# Substitutions at the interface of a RegA minibinder

The target was the response regulatory domain of the photosynthetic apparatus regulatory protein RegA from Rhodobacter capsulatus.

Target sequence: SLLLVDDDNAFLTRLARAMEKRGFQTEIAETVSAGKAIVQNRAPAYAVIDLRLEDGNGLEVVEALRERRPEARIVVLTGYGAIATAVAAVKMGATDYLSKPADANDITNALLAKG

Starting binder sequence: MSEREEVRRKARRIAERYERRYREAGGDREEKERILEELIEEMEELEEEYDYPGNAIIARILFRLYKRLQ

Here is the predicted structure of the unmutated complex.
Amino acid sequence: SLLLVDDDNAFLTRLARAMEKRGFQTEIAETVSAGKAIVQNRAPAYAVIDLRLEDGNGLEVVEALRERRPEARIVVLTGYGAIATAVAAVKMGATDYLSKPADANDITNALLAKG
Amino acid sequence: MSEREEVRRKARRIAERYERRYREAGGDREEKERILEELIEEMEELEEEYDYPGNAIIARILFRLYKRLQ
Repeated sequence: SLLLVDDDNAFLTRLARAMEKRGFQTEIAETVSAGKAIVQNRAPAYAVIDLRLEDGNGLEVVEALRERRPEARIVVLTGYGAIATAVAAVKMGATDYLSKPADANDITNALLAKG
Repeated sequence: MSEREEVRRKARRIAERYERRYREAGGDREEKERILEELIEEMEELEEEYDYPGNAIIARILFRLYKRLQ
């Protein structure tokens, strides 16, 4: 399954549909709290997580997922690139770090990249 | 050369220089930590020259290097 975390509902809906066409079963969350709840209930194998959310930092979801599922593939997708967030994303266990805009193919490639 | 190509080229040159220094430090953990701190500082200086998406390009190059060096 694939967890999508972003506070932009229109973007989430559009991305979820595109990823479902690519074979993923998607769940969406618009907040850190909602994302963490999904992780605690059933940790997904894949996640795409925006770092800036209304109720906090998406890295909390990254950390929670990595703890629950060490092999999870976690892509940070953000509209704000900063060196501090890139370093933090590595430390919290993100698999890749992409800037918006990124299309569904770019995201799929980042989630499935070998190595 | 476009601004995106320019920033990518500059960031890659910084990344290559620090990766070489990091590997040449061998087992010297203190030197490796200093090299990583200097890398971040130099990337931050470059980031100040650019706005989005230039700064995002720098951040991703750093992400990939930092992850590779762990």

All structures were computer models, and every effect on binding was predicted from them rather than measured.

## Helix 2 and the adjoining loop

Step 1 made the binder substitution p.Met43Phe in helix 2, where the methionine rested against target Ile83. Predicted affinity showed no real departure from the starting design, which remained the current lead. Phenylalanine met the same isoleucine and found no new partner, while binder Tyr52 lost contact with target Gly79 and Ser99.

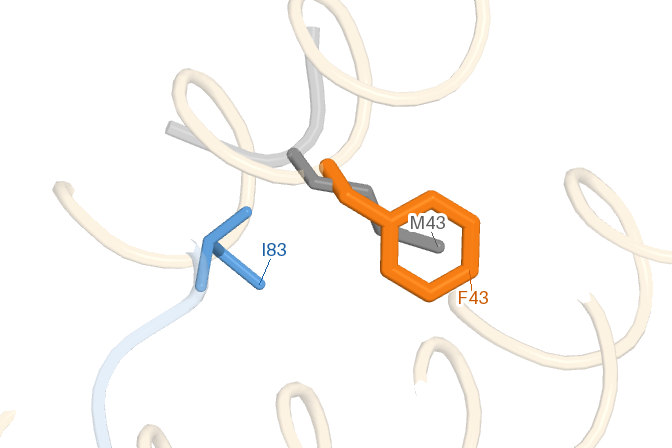
Binder p.Met43Phe beside target Ile83, with the old side chain gray, the new one orange and the target blue. In every panel, a dashed line is a polar contact in that particular model; the discussion ignores those that don't recur across predictions.

Step 2 combined p.Tyr52Pro and p.Phe63His. The loop tyrosine had touched target Gly79, Tyr80 and Ser99 and hydrogen-bonded to the Lys100 backbone. The phenylalanine, in helix 3, had occupied a pocket formed by target Ala86, Ala89, Val90, Ala94, Thr95, Asp96 and Tyr97. Swapped into the current lead, the pair severely impaired predicted binding and was dropped. Proline made no lasting contact, and the smaller, more polar histidine missed target Ala89, Ala94 and Thr95. Either loss could have been responsible.

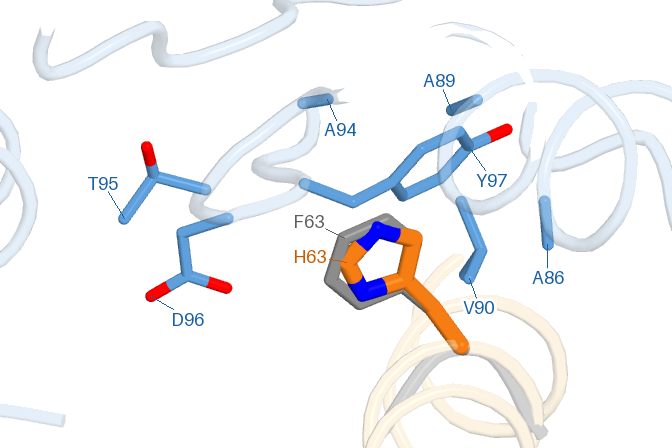
Binder p.Phe63His among target Ala86, Ala89, Val90 and Ala94 through Tyr97.

## Position 62 and the surrounding scaffold

Step 3 introduced p.Leu62Phe in helix 3, where leucine touched only target Ile83. The computed effect on binding was an improvement, and this design became the current lead. The ring reached target Ile83, Ala86 and Val87, and among smaller shifts nearby, binder Ala59 gained contact with target Gly81. The larger side chain probably covered more of the target helix's nonpolar face, shielding it from water.

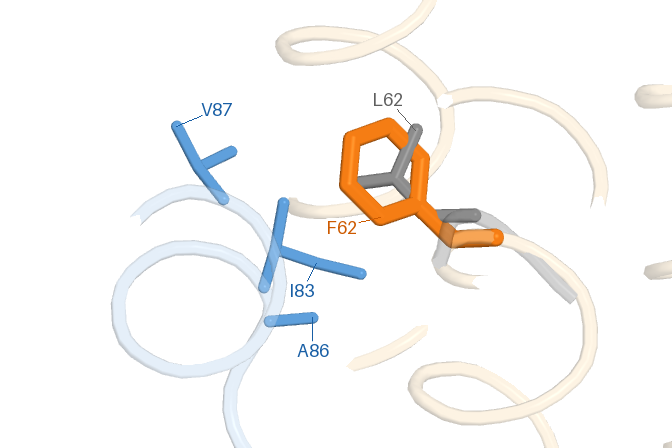
Binder p.Leu62Phe beside target Ile83, Ala86 and Val87.

Step 4 paired p.Asp51Ser, at a loop position without stable target contact, with p.Phe62Leu, at the ring spanning target Ile83, Ala86 and Val87. The binder bearing both was predicted to stick less well than the current lead and was set aside. Binder Ser51 also stayed clear of the target, and Leu62 reached only target Ile83. Reduced nonpolar coverage was the likelier cause, although the serine was not tested alone.

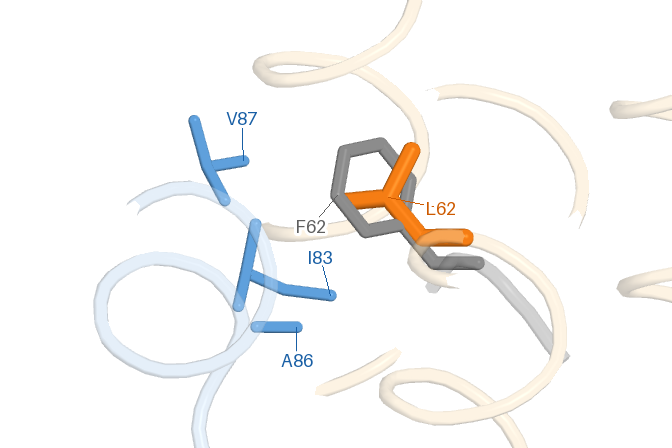
Binder p.Phe62Leu beside target Ile83, Ala86 and Val87.

Step 5 made p.Ile35Val at a helix 2 position with no persistent target contact. Modelled affinity was essentially unchanged, and the lead kept isoleucine. Valine likewise lay outside the interface, which probably explained the tolerance, though binder Ile40 lost its contact with target Val87.

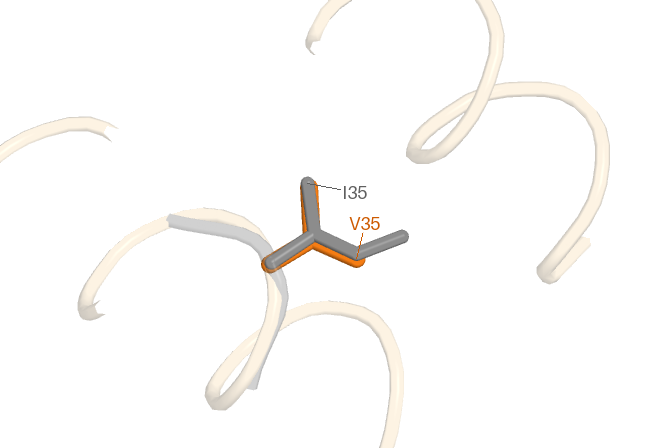
Binder p.Ile35Val, with no target residue near enough to be drawn.

## The pocket between target helix and strand, and its margins

Step 6 joined p.Tyr52Leu with p.Phe63Leu. The tyrosine had touched target Gly79, Tyr80 and the Lys100 backbone, while the phenylalanine had filled the pocket. Placed in the current lead, the substitutions sharply weakened predicted binding and were discarded. Binder Leu52 kept the packing but lacked a hydroxyl for hydrogen bonding, and Leu63 reached only target Val90 and Tyr97. An underfilled pocket plausibly contributed, but the two effects could not be separated.

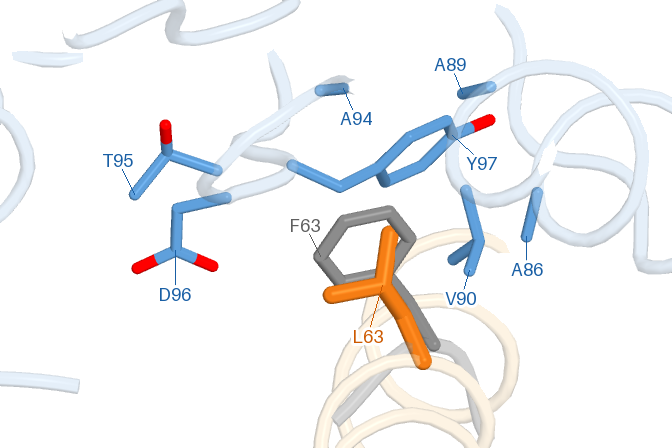
Binder p.Phe63Leu among target Ala86, Ala89, Val90 and Ala94 through Tyr97.

Step 7 reversed a helix 2 charge with p.Glu47Arg. Glutamate had lain against target Ala82 and hydrogen-bonded to the Ile83 backbone. Judged against the current lead, the predicted effect was neutral, so glutamate stayed. Arginine still touched target Ala82 but lost the hydrogen bond, suggesting that this bond added little.

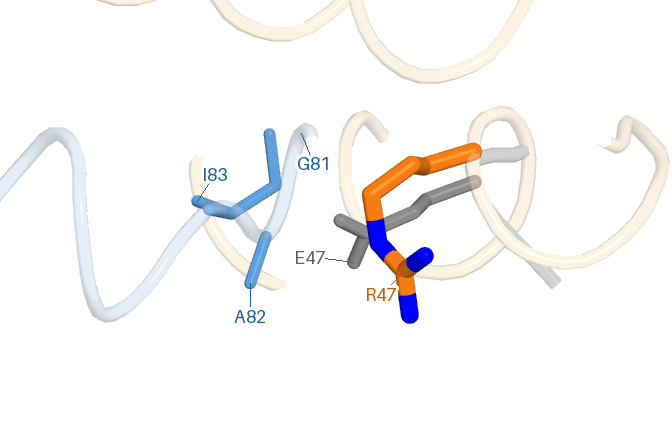
Binder p.Glu47Arg beside target Gly81, Ala82 and Ile83.

Step 8 combined p.Ala56Val, at a helix 3 residue that grazed target Gly81 and Ser99, with p.Phe63Tyr in the pocket. This binder was predicted to hold the target far less well than the current lead and was not kept. Valine met target Tyr80 and Ser99, while tyrosine retained much of the ring packing and hydrogen-bonded to the target Ala94 backbone. These contacts did not explain the decline. Crowding by either residue, or the cost of burying a hydroxyl, might have been involved.

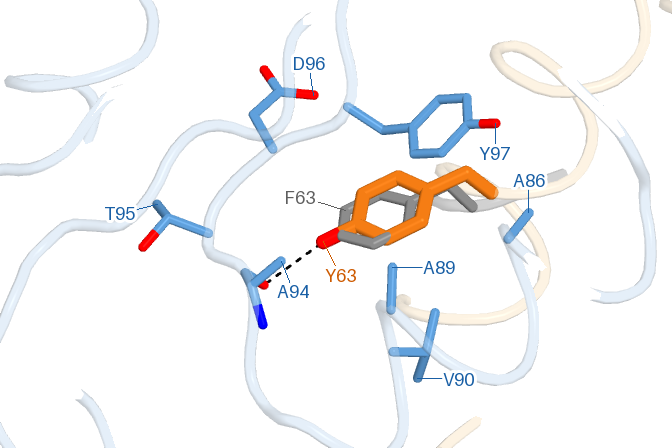
Binder p.Phe63Tyr among target Ala86, Ala89, Val90 and Ala94 through Tyr97.

Step 9 made p.Phe63Val in the pocket and p.Arg64Gly next to it, where arginine had formed a salt bridge with target Asp96. Computed affinity fell steeply, and the lead was retained. Valine touched only target Ala86 and Tyr97, glycine offered no bridge, and binder Arg60 lost its polar bonds to the target. Poor pocket filling, lost charge pairing and glycine's tendency to loosen helices could each have contributed.

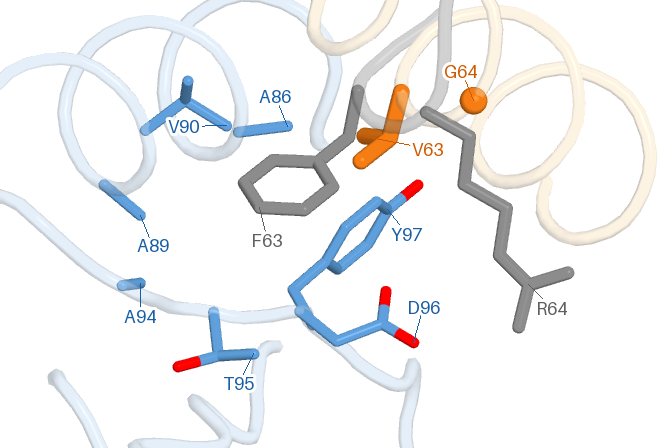
Binder p.Phe63Val and p.Arg64Gly with target Ala86, Ala89, Val90 and Ala94 through Tyr97.

## Along the target helix from Ile83 to Val90

Step 10 paired p.Glu44Arg, at a helix 2 residue touching target Ile83, with p.Ala59Gly, at a helix 3 residue nestled against target Gly81, Ala82 and Tyr97. Swapped into the current lead, they impaired modelled binding and were dropped. Arginine kept the isoleucine contact, but glycine only brushed target Ile83, Ala86 and Tyr97. Loss of the snug alanine methyl group was one plausible cause.

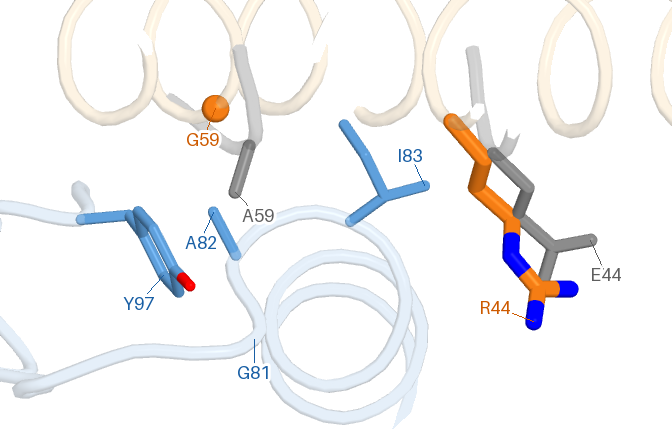
Binder p.Glu44Arg and p.Ala59Gly with target Gly81, Ala82, Ile83 and Tyr97.

Step 11 changed the same glutamate beside target Ile83 through p.Glu44Lys alone. The expected effect on binding was neutral, leaving the lead as it was. Lysine also leaned on the isoleucine, presumably through its hydrocarbon stem. This tolerance of positive charge pointed indirectly to the glycine as the liability in step 10.

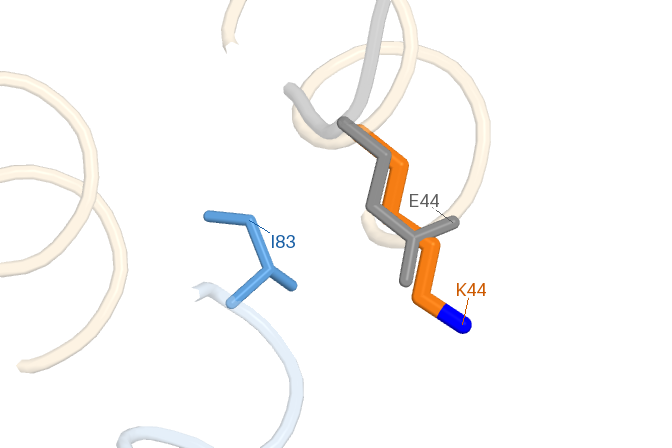
Binder p.Glu44Lys beside target Ile83.

Step 12 applied p.Phe63Trp to the ring seated between target Ala86, Val90 and Tyr97. The resulting binder was predicted to stick far worse than the current lead and was rejected. Despite its size, tryptophan lost contact with target Ala89 and Ala94, and the bridge from binder Arg64 to target Asp96 disappeared. The indole was probably too bulky to seat properly, and new hydrogen bonds from binder Lys67 to the target backbone did not compensate.

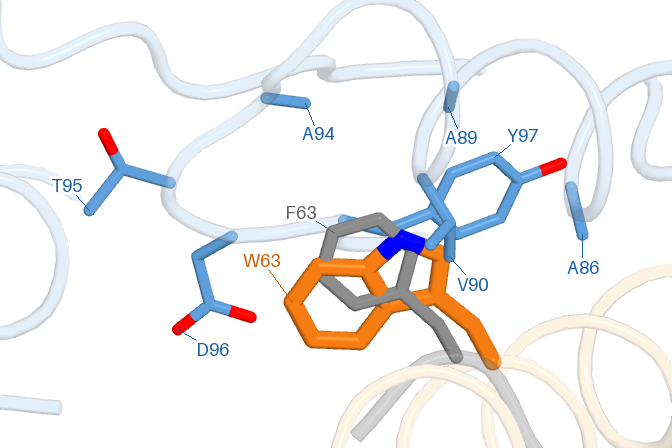
Binder p.Phe63Trp among target Ala86, Ala89, Val90 and Ala94 through Tyr97.

Step 13, p.Glu47Asp, shortened the side chain that met target Ala82 and the Ile83 backbone. Predicted affinity stayed about level, and the lead did not change. Aspartate merely skimmed target Gly81, Ala82 and Ile83, again suggesting that the hydrogen bond was dispensable.

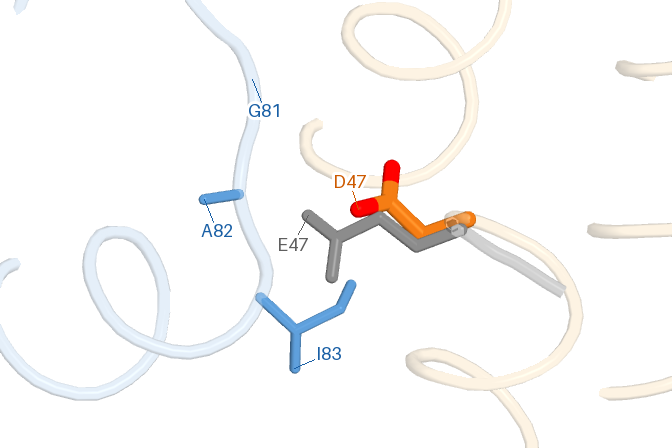
Binder p.Glu47Asp beside target Gly81, Ala82 and Ile83.

Step 14 combined p.Phe62Thr and p.Phe63Asn, replacing both the ring on target Ile83, Ala86 and Val87 and the ring in the pocket. In the current lead, this pair greatly impaired computed binding and was discarded. The complex could not be modelled reliably, so no new contacts could be assigned. Small polar side chains were presumably poor partners for this largely nonpolar surface.

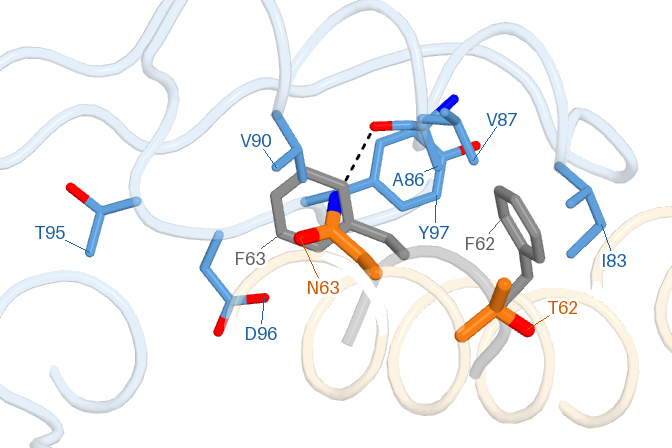
Binder p.Phe62Thr and p.Phe63Asn with target Ile83, Ala86, Val87, Val90 and Thr95 through Tyr97.

## The length of binder helix 3

Step 15 brought together p.Ala56Gly, where alanine grazed target Gly81 and Ser99, and p.Lys67Arg, where lysine lay against target Val90 and Thr95. The predicted effect was an improvement, and both entered the current lead. Glycine remained at the fringe, while arginine kept the lysine's packing and added a hydrogen bond to the target Ala94 backbone. Its guanidinium group may have suited that backbone, but neither substitution was tested alone.

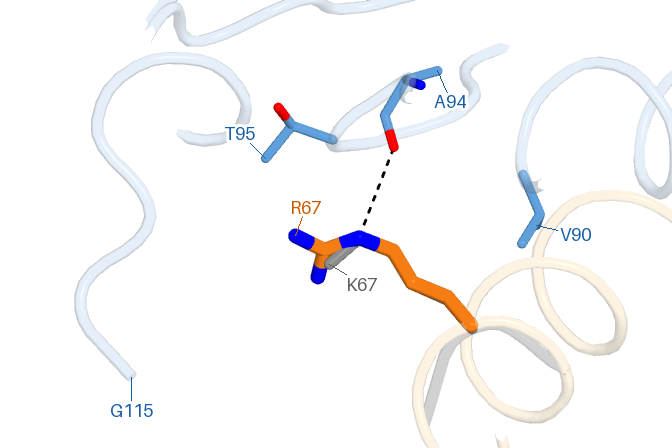
Binder p.Lys67Arg with target Val90, Ala94, Thr95 and Gly115.

Step 16 tested p.Phe62Leu by itself, at the ring covering target Ile83, Ala86 and Val87. This binder was expected to stick much less well than the current lead, so phenylalanine stayed. Leucine reached target Ile83 and Val87 but not Ala86, and binder Glu47 and Arg67 lost their hydrogen bonds to the target backbone. The isolated change supported the inference that the ring's broader coverage mattered.

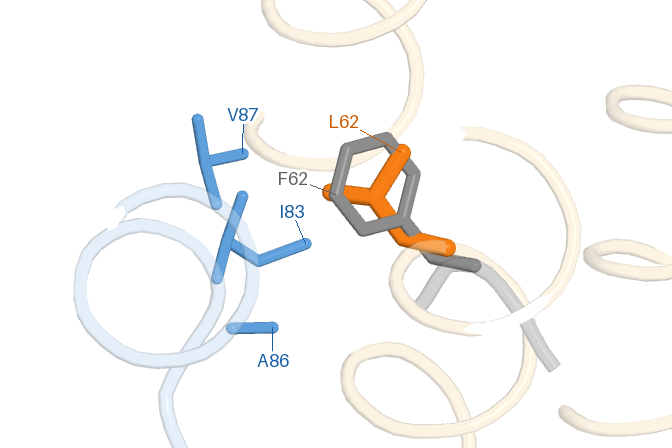
Binder p.Phe62Leu beside target Ile83, Ala86 and Val87.

Step 17 made p.Arg60Val. Arginine had formed a salt bridge with target Asp96, hydrogen-bonded to the target Tyr97 backbone and rested on target Tyr97 and Leu98. Modelled affinity hardly departed from that of the current lead, which kept arginine. Valine touched target Tyr97, Leu98 and Ser99 without polar bonds. Packing along the strand may have sufficed, since exposed salt bridges compete with water and often yield little.

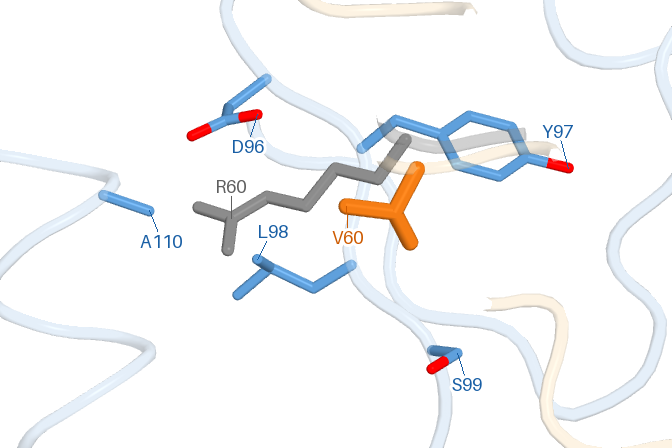
Binder p.Arg60Val with target Asp96 through Ser99 and Ala110.

Step 18 paired p.Arg64His, at the other bridge to target Asp96, with p.Tyr66Ile, at a ring lying on target Val87 and Val90. Swapped into the current lead, they strongly impaired predicted binding and were dropped. Histidine made a hydrogen bond in place of the bridge, isoleucine reached only target Val90, and binder Ile40 and Phe63 lost contact with target Val87 and Ala86, respectively. Weaker charge pairing, thinner nonpolar coverage or both could have been responsible.

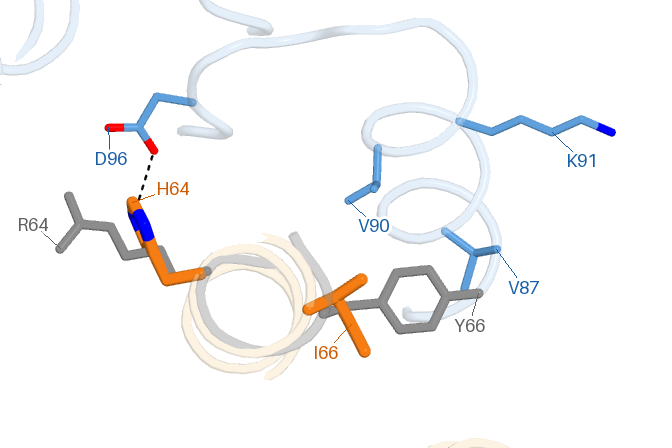
Binder p.Arg64His and p.Tyr66Ile with target Val87, Val90, Lys91 and Asp96.

Step 19 applied p.Phe63Leu alone to the ring filling the pocket. The computed effect on binding was a large reduction, and the lead stood. Leucine touched target Val90, Asp96 and Tyr97 but missed the pocket's alanines and threonine. Hydrophobicity apparently was not enough without the phenyl ring's size and shape.

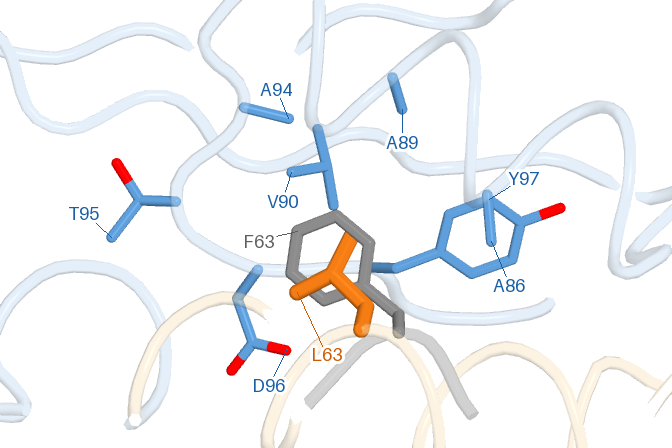
Binder p.Phe63Leu among target Ala86, Ala89, Val90 and Ala94 through Tyr97.

## The whole interface

The best design carried p.Ala56Gly, p.Leu62Phe and p.Lys67Arg. It was predicted to bind far better than the starting design, with a confidently modelled interface.

Final binder sequence: MSEREEVRRKARRIAERYERRYREAGGDREEKERILEELIEEMEELEEEYDYPGNGIIARIFFRLYRRLQ

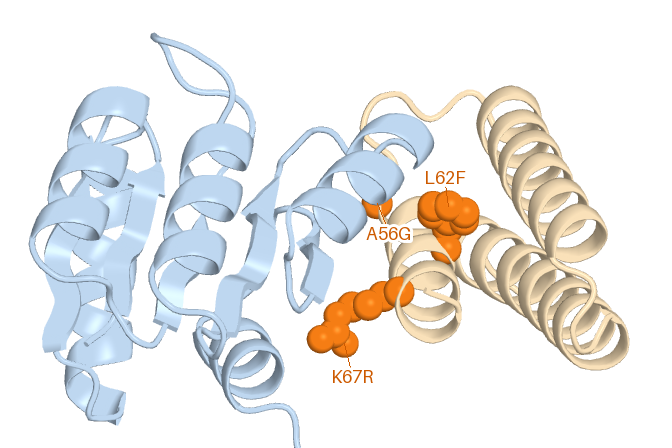
The final complex, with the target pale blue, the binder pale orange and the side chains that differ from the start as orange spheres.

The predictions favored an aromatic core on binder helix 3, with Phe62 spread over target Ile83, Ala86 and Val87, and Phe63 fitted between the target's helix and strand. Leucine at either position and tryptophan at 63 were each costly on their own, and every paired change that removed Phe63 also fared far worse.

Around that core, the predictions favored binder Ala59 against target Gly81, Ala82 and Tyr97, binder Arg64 opposite target Asp96, binder Tyr66 over target Val87 and Val90, and binder Arg67, in company with Gly56, reaching the target Ala94 backbone. These preferences rested on paired substitutions and were less certain. Binder positions 35, 43, 44, 47 and 60 tolerated the single changes tried, including charge reversals at 44 and 47. The changes to avoid, by these predictions, were shrinking either core ring, making the core polar, or putting anything bulkier than phenylalanine into the pocket.